The binder covers a patch on a bacterial nucleotidyltransferase domain-containing protein where a helix bearing several phenylalanines lies beside strands and loops dotted with acidic residues.

Target sequence: MNANVLTKATDILKKAGCTEVYLFGSQATGHAHANSDVDLGVFGLSPSLFFRTHFELENALNMKVDLVDFDYERSFYEMLNSIGELKKIG

Starting binder, a 68-residue miniprotein: MTDKEIAEKALRTGREKIKNMPKSKEEQAKVTSYFYKLINFLEALGPDFKGKKNLAISMRAEFLRLIA

Predicted starting complex, target first:
């Protein structure tokens, strides 16, 4: 995946208030296809901003984004972390 | 995007998630969580969004029935 894509995603998420930003899924493991989603997990995102931020990401990246709020999906975060499939990008 | 535009797109996205009916429990849980977050978002926007909130509640109930 293009490094500009990750920088742009991180900038948007940090400006939205996220304290931590992670990449996971096929983009993190190196098995991405041309049509693969960008799987991003975050801490610190206000629930009131989730949908706005999600759609801003998809628009800015021109890619499908799976945005996961790890404050709400703690067990999913813990599972990915335990198997080493998270990459912190911001 | 305005709050109204965001709410409308989020509801359309939710309908597509039901239409594309995930089979795995993990993907089903993500859809259920999506509707939970959407309902809370619409509640926080106030009474002008009550109709949209009720629609999101109905869509979540429909999804839960289909995966039962």
């Amino acid at each position: 995946m293009n490094a500009n894509v990750l920088t742009k995603a991180t900038d948007i998420l940090k400006k939205a208030g996220c304290t931590e930003v992670y990449l996971f899924g096929s983009q993190a493991t190196g098995h991405a296809h041309a049509n693969s989603d960008v799987d991003l997990g975050v801490f610190g995102l206000s629930p009131s901003l989730f949908f706005r931020t999600h759609f801003e990401l998809e628009n800015a990246l021109n890619m499908k984004v799976d945005l996961v709020d790890f404050d709400y999906e703690r067990s999913f975060y813990e599972m990915l972390n335990s198997i080493g499939e998270l990459k912190k990008i911001g | 995007m305005t709050d109204k535009e965001i709410a409308e797109k989020a509801l359309r996205t939710g309908r597509e998630k039901i239409k594309n009916m995930p089979k795995s429990k993990e993907e089903q849980a993500k859809v259920t969580s999506y509707f939970y977050k959407l309902i809370n978002f619409l509640e926080a926007l106030g009474p002008d969004f009550k109709g949209k909130k009720n629609l999101a509640i109905s869509m979540r109930a429909e999804f839960l029935r289909l995966i039962a």

The binder's first helix lies against target F51, R52 and F55. Its second helix also meets target F51 and reaches F50, D66, Y72, E73 and F76. Nothing here was measured: the structures and outcomes are all predictions.

## Mutant 1

What does D3→Q do in the binder's first helix?

It is computed to be unfavorable and is dropped. D3 forms a salt bridge with target R52, which neutral glutamine cannot reproduce. That is the likely cost, although the mutant cannot be placed reliably on the target.

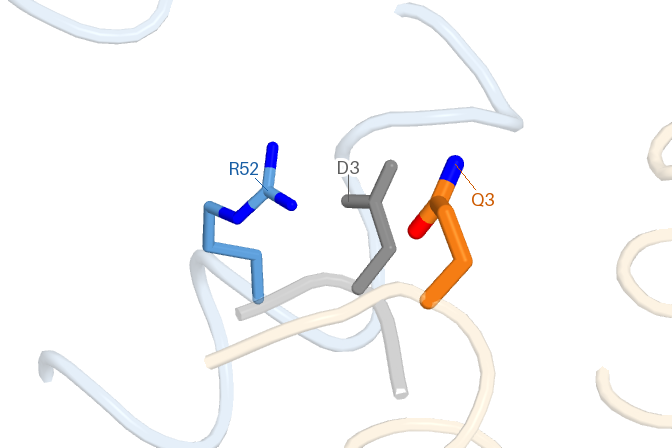
D3→Q beside target R52, with the old side chain gray, the new one orange and the target's residues blue. The close-ups each come from a single predicted structure, whose polar contacts are dashed; only those that persist from model to model count as bonds in the text.

## Mutant 2

Does I6→L, in the same helix, make a difference?

The prediction is about level, so I6 stays. Isoleucine rests against target F51, R52 and F55. Leucine's contacts are uncertain, but it plausibly offers similar hydrophobic bulk.

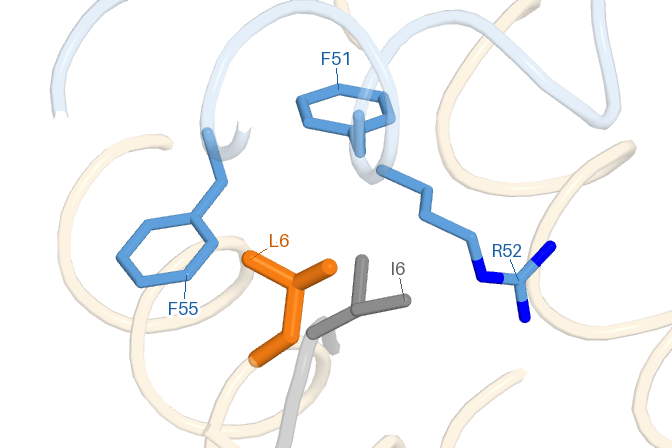
I6→L with target F51, R52 and F55.

## Mutant 3

How does Y34→F fare in the binder's second helix?

It is computed to be roughly neutral, and Y34 remains. Tyrosine lies against target F51. The mutant's placement is unresolved, but the result suggests that the hydroxyl adds little.

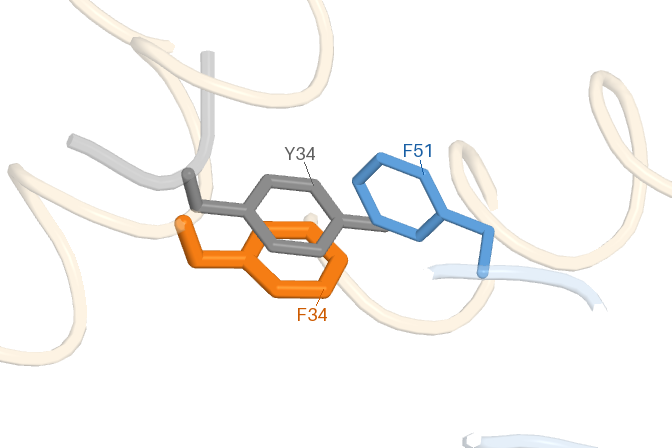
Y34→F beside target F51.

## Mutant 4

What about L38→F, one turn further along?

This change is expected to hurt and is not kept. L38 also touches target F51. A larger, rigid ring may crowd that spot, though there is no dependable model of the complex to confirm it.

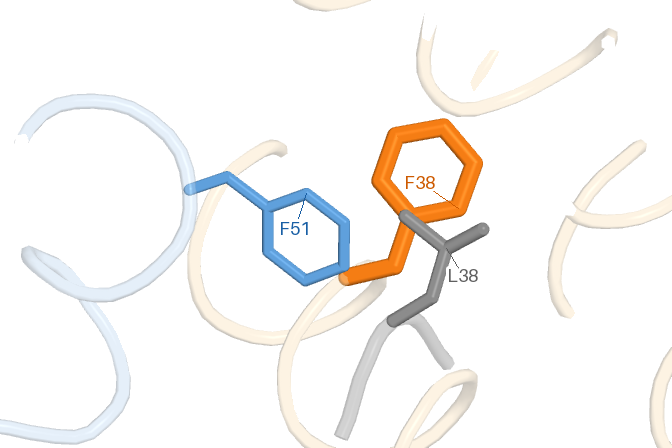
L38→F beside target F51.

## Mutant 5

What happens when T13→I in the first helix accompanies S33→R in the second?

The modelled interface improves, and both changes are carried forward. T13 only grazes target F55, whereas the more hydrophobic isoleucine settles against it. Arginine replaces serine's hydrogen bond to target E73 with a salt bridge.

The binder also shifts. Its K37 gains a hydrogen bond to the backbone of target L67, and its A44 meets target P47 and S48. Binder M1 and A10 leave target F55, and binder K30 loses its salt bridge to target D66. Neither change can be credited alone.

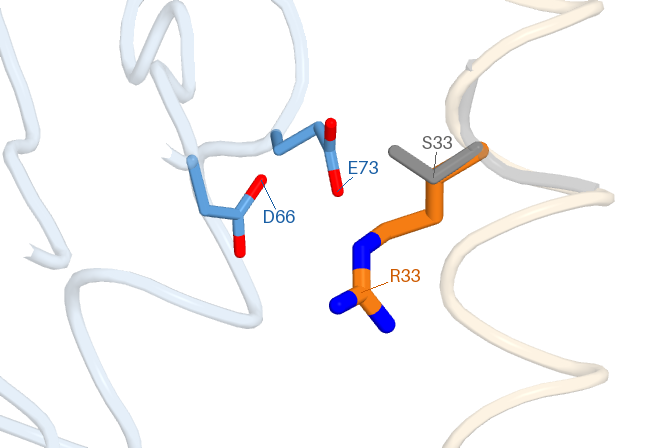
S33→R with target D66 and E73, the old binder laid onto the new pose.

## Mutant 6

How do R33→K and A44→F, both in the second helix, compare with the best design so far?

They come out about even in the prediction and are not adopted. Lysine keeps the positive charge and the salt bridge to target E73. Phenylalanine touches target S48 but gives up alanine's contact with P47, while binder L45 loses S48. The added bulk brings no evident gain.

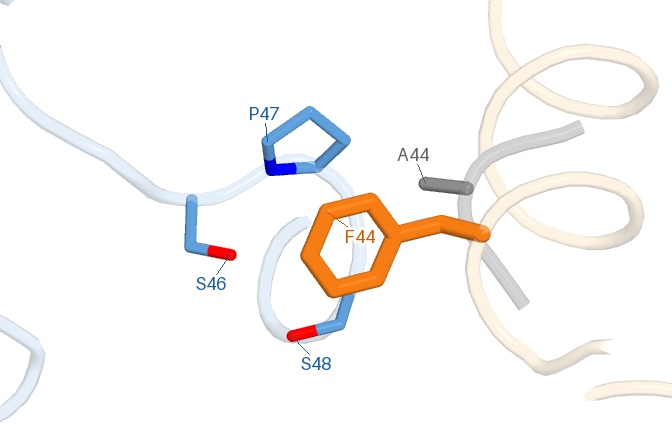
A44→F with target S46, P47 and S48.

## Mutant 7

What follows from changing two second-helix neighbors, N40→Y and F41→I?

The modelled interface deteriorates, so both are dropped. Tyrosine lies against target P47 and Y72, which asparagine hardly reaches. Isoleucine keeps target F51 but trades S48 for P47 and F50. Elsewhere, binder K37 loses target F51 and binder A44 loses target S48. Removing the F41 ring may outweigh the new contacts, but the two effects cannot be separated.

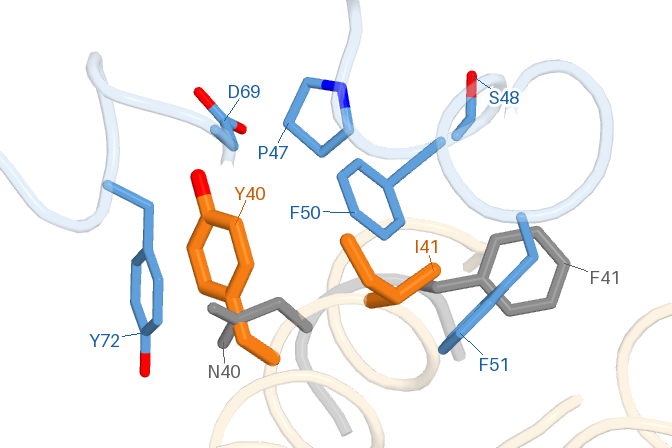
N40→Y and F41→I with target P47, S48, F50, F51, D69 and Y72.

## Mutant 8

What is the effect of L38→P in the second helix?

It is computed to be strongly unfavorable, and L38 stays. Proline lacks the backbone NH that a helix needs for hydrogen bonding, so it probably distorts this helix as well as removing leucine's contact with target F51. No reliable bound arrangement emerges.

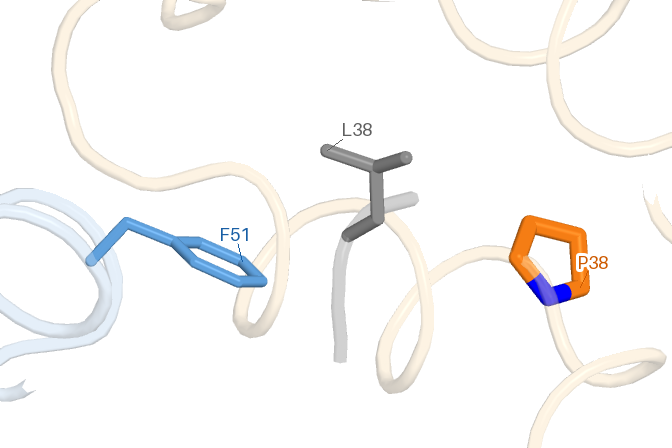
L38→P beside target F51, the mutant laid onto the earlier design's pose.

## Mutant 9

And N40→R alone, in the same helix?

It comes out far ahead in the prediction and becomes the best design so far. Asparagine only brushes target P47 and Y72, while the longer arginine lies against both. Its flat, charged tip may suit the tyrosine ring and the acidic surroundings. Tyrosine reaches the same pair in mutant 7, but there F41 changes too.

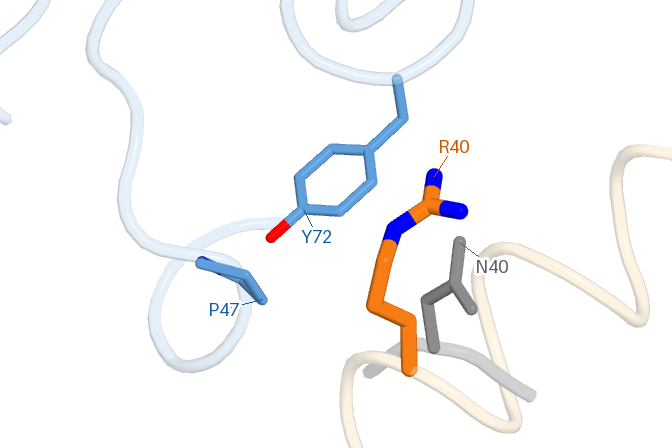
N40→R with target P47 and Y72.

## Mutant 10

How does the second helix respond to Y34→R with F41→A?

The modelled interface deteriorates sharply, and neither change is kept. Both original rings touch target F51, and F41 also meets target S48. The new contacts are unknown, but a charged chain and a methyl group probably cover F51 poorly.

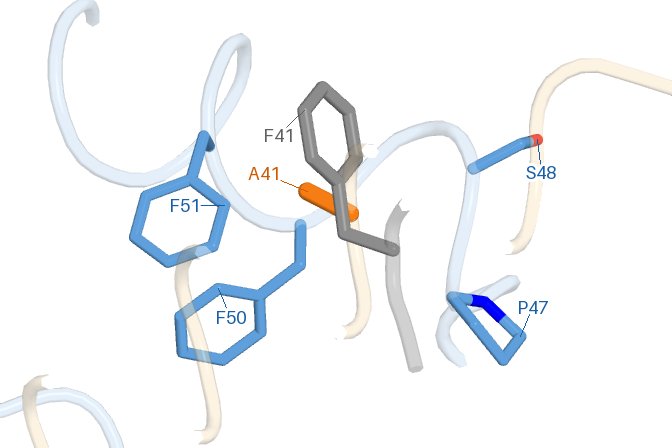
F41→A with target P47, S48, F50 and F51, the mutant laid onto the earlier design's pose.

## Mutant 11

Back in the first helix, what does I6→G do?

It is expected to hurt badly and is discarded. Glycine has no side chain to set against target F51, R52 and F55, and it tends to loosen helices. The mutant's placement is uncertain, but alongside the tolerated leucine, it suggests that this position needs hydrophobic bulk.

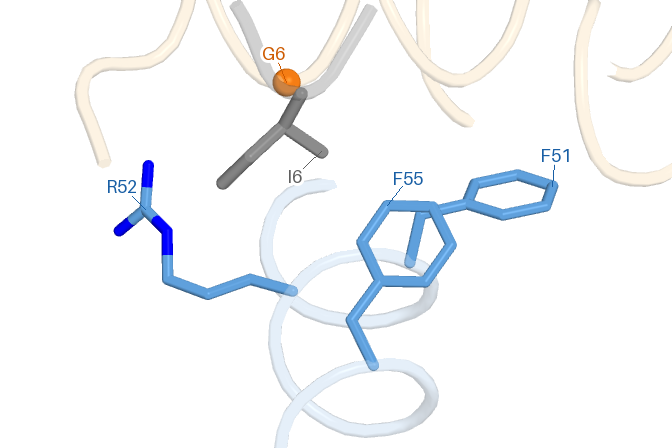
I6→G with target F51, R52 and F55.

## Mutant 12

What if D3→N in the first helix is paired with F41→E in the second?

The pair falls far behind in the prediction and is rejected. The salt bridge to target R52 becomes a hydrogen bond. Glutamate keeps phenylalanine's contacts with target S48 and F51, adds P47, and hydrogen-bonds to the backbone of F50 and F51. Those bonds may not repay burying a charge and losing a ring, though D3→N could share the blame.

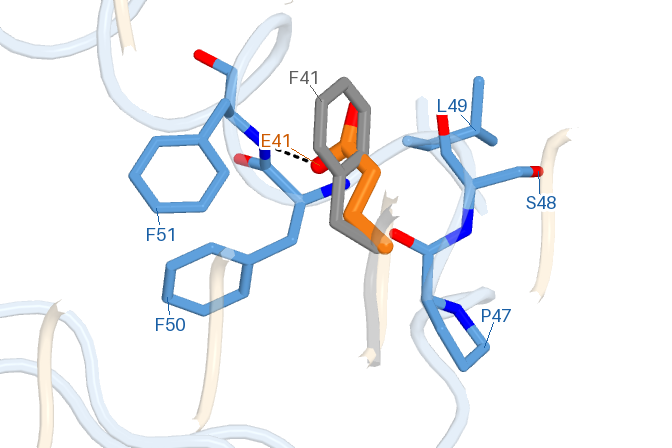
F41→E with target P47, S48, L49, F50 and F51.

## Mutant 13

Does K37→Q in the binder's second helix help or hurt?

It is expected to help and is carried forward. Glutamine stays against target F50 and F51 but loses lysine's hydrogen bond to the target L67 backbone. Binder K30 gains contact with target D66, and binder R33 meets target V68 while losing its salt bridge to E73. Binder E27 ends up near the like-charged target D37.

These mixed contacts do not clearly explain the gain. A neutral side chain may simply be easier to bury beside two phenylalanines.

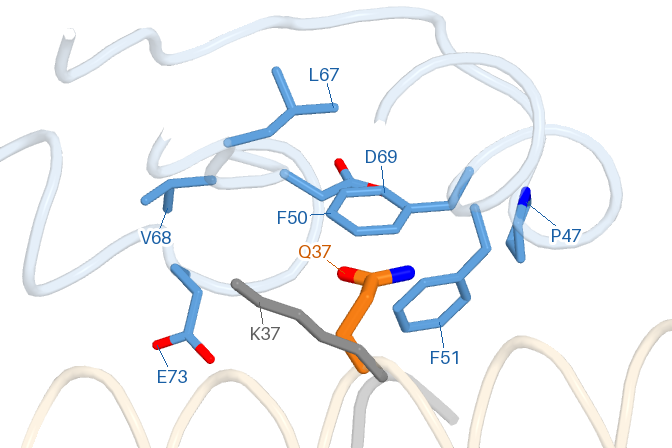
K37→Q with target P47, F50, F51, L67, V68, D69 and E73.

## Mutant 14

What comes of I13→Y in the first helix with Y34→F in the second?

The modelled interface holds about steady, and neither is adopted. Tyrosine keeps target F55, reaches H54 and E58, and hydrogen-bonds to E58. Binder F34 still touches target F51. Binder A10 regains target F55, while binder R33 loses target V68. A wider reach need not mean stronger predicted binding.

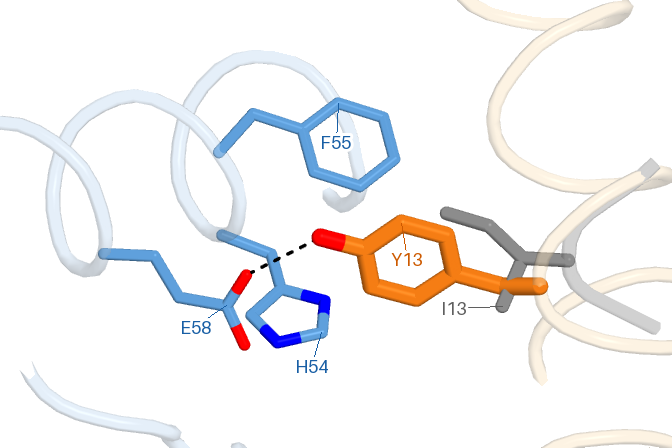
I13→Y with target H54, F55 and E58.

## Mutant 15

And if I13→Y comes instead with A56→V, in the binder's third helix?

This combination is computed to be highly unfavorable and is dropped. Tyrosine touches target F55 as isoleucine does, and neither residue at position 56 has a lasting target contact, so the contacts offer no explanation. Since Y13 is tolerated in mutant 14, the branched valine may be disturbing the binder's own fold, but it is not tested alone.

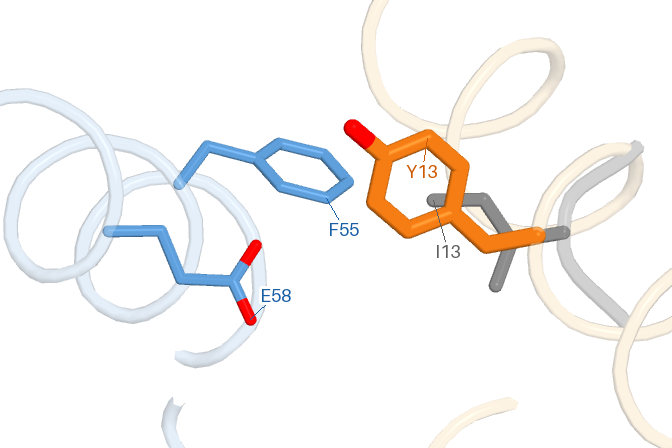
I13→Y with target F55 and E58.

## Mutant 16

How do K30→Y and Q37→A fare in the second helix?

The prediction hardly moves, so K30 and Q37 stay. Tyrosine keeps contact with target D66 but forfeits lysine's salt bridges to target D37 and D39. Binder R33 also loses a salt bridge to D66. Perhaps in compensation, binder E27 no longer sits close to target D37. Alanine still touches target F50 and F51, consistent with a neutral residue suiting that site.

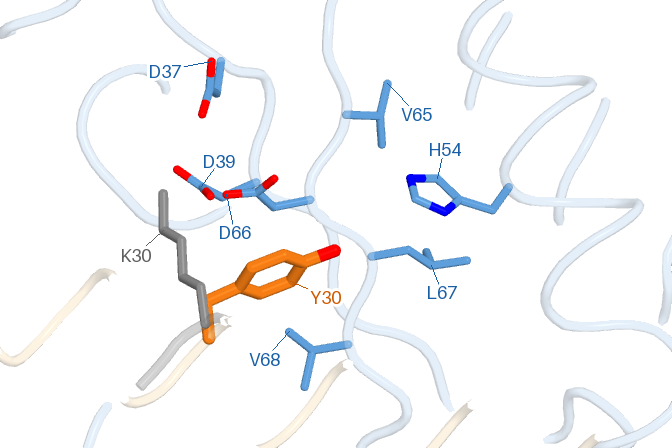
K30→Y with nearby target residues, including D37, D39 and D66.

## Mutant 17

What does K9→R do in the first helix?

It is expected neither to help nor to hurt, and K9 remains. Both side chains rest on target F55, and both are long and positively charged, so they probably serve equally well.

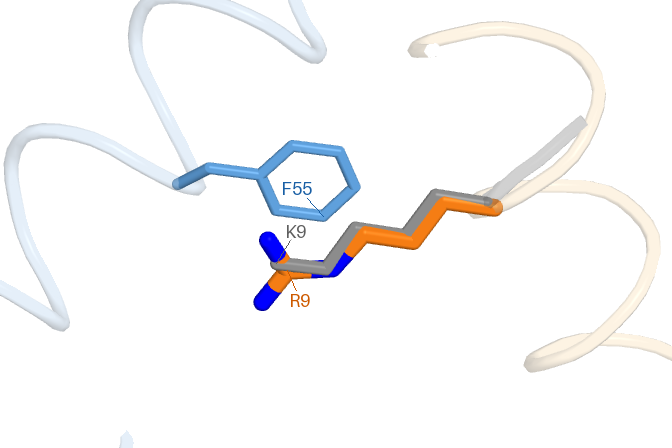
K9→R beside target F55.

## What the target wants

The best design overall is mutant 13, which carries T13→I, S33→R, K37→Q and N40→R. It comes out far ahead of the start in the prediction, with a confidently modelled interface.

Its sequence: MTDKEIAEKALRIGREKIKNMPKSKEEQAKVTRYFYQLIRFLEALGPDFKGKKNLAISMRAEFLRLIA

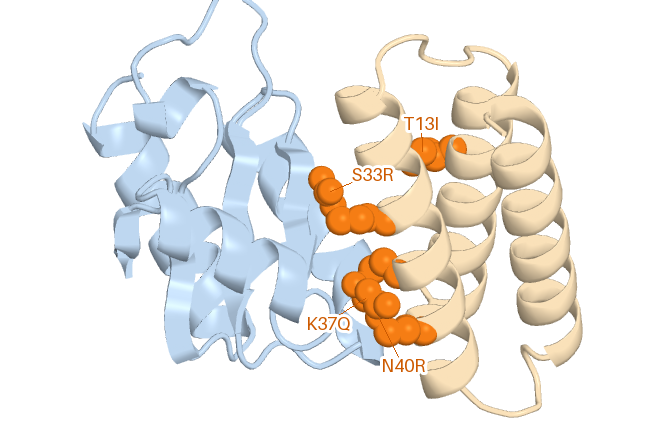
The whole final complex, target pale blue and binder pale orange, with side chains that differ from the start as orange spheres.

The predictions favor hydrophobic cover for target F51 and F55. On the binder, that means isoleucine or leucine at 6, tyrosine or phenylalanine at 34 and leucine at 38. Phenylalanine at 41 and a sizeable nonpolar group at 13 also appear suitable, though that evidence comes from paired changes. Lysine or arginine serves at 9.

Around this core, they favor arginine at binder position 40 against target Y72, the largest predicted gain from a single change, and a neutral residue at 37 beside target F50 and F51. Aspartate at 3 complements target R52, and a positive residue at 33 appears to suit the region of target D66 and E73.

They argue against glycine at binder position 6, proline or phenylalanine at 38, and neutralizing position 3. With less certainty, they also disfavor replacing the rings at 34 and 41 with small or charged side chains, and valine at 56, away from the interface.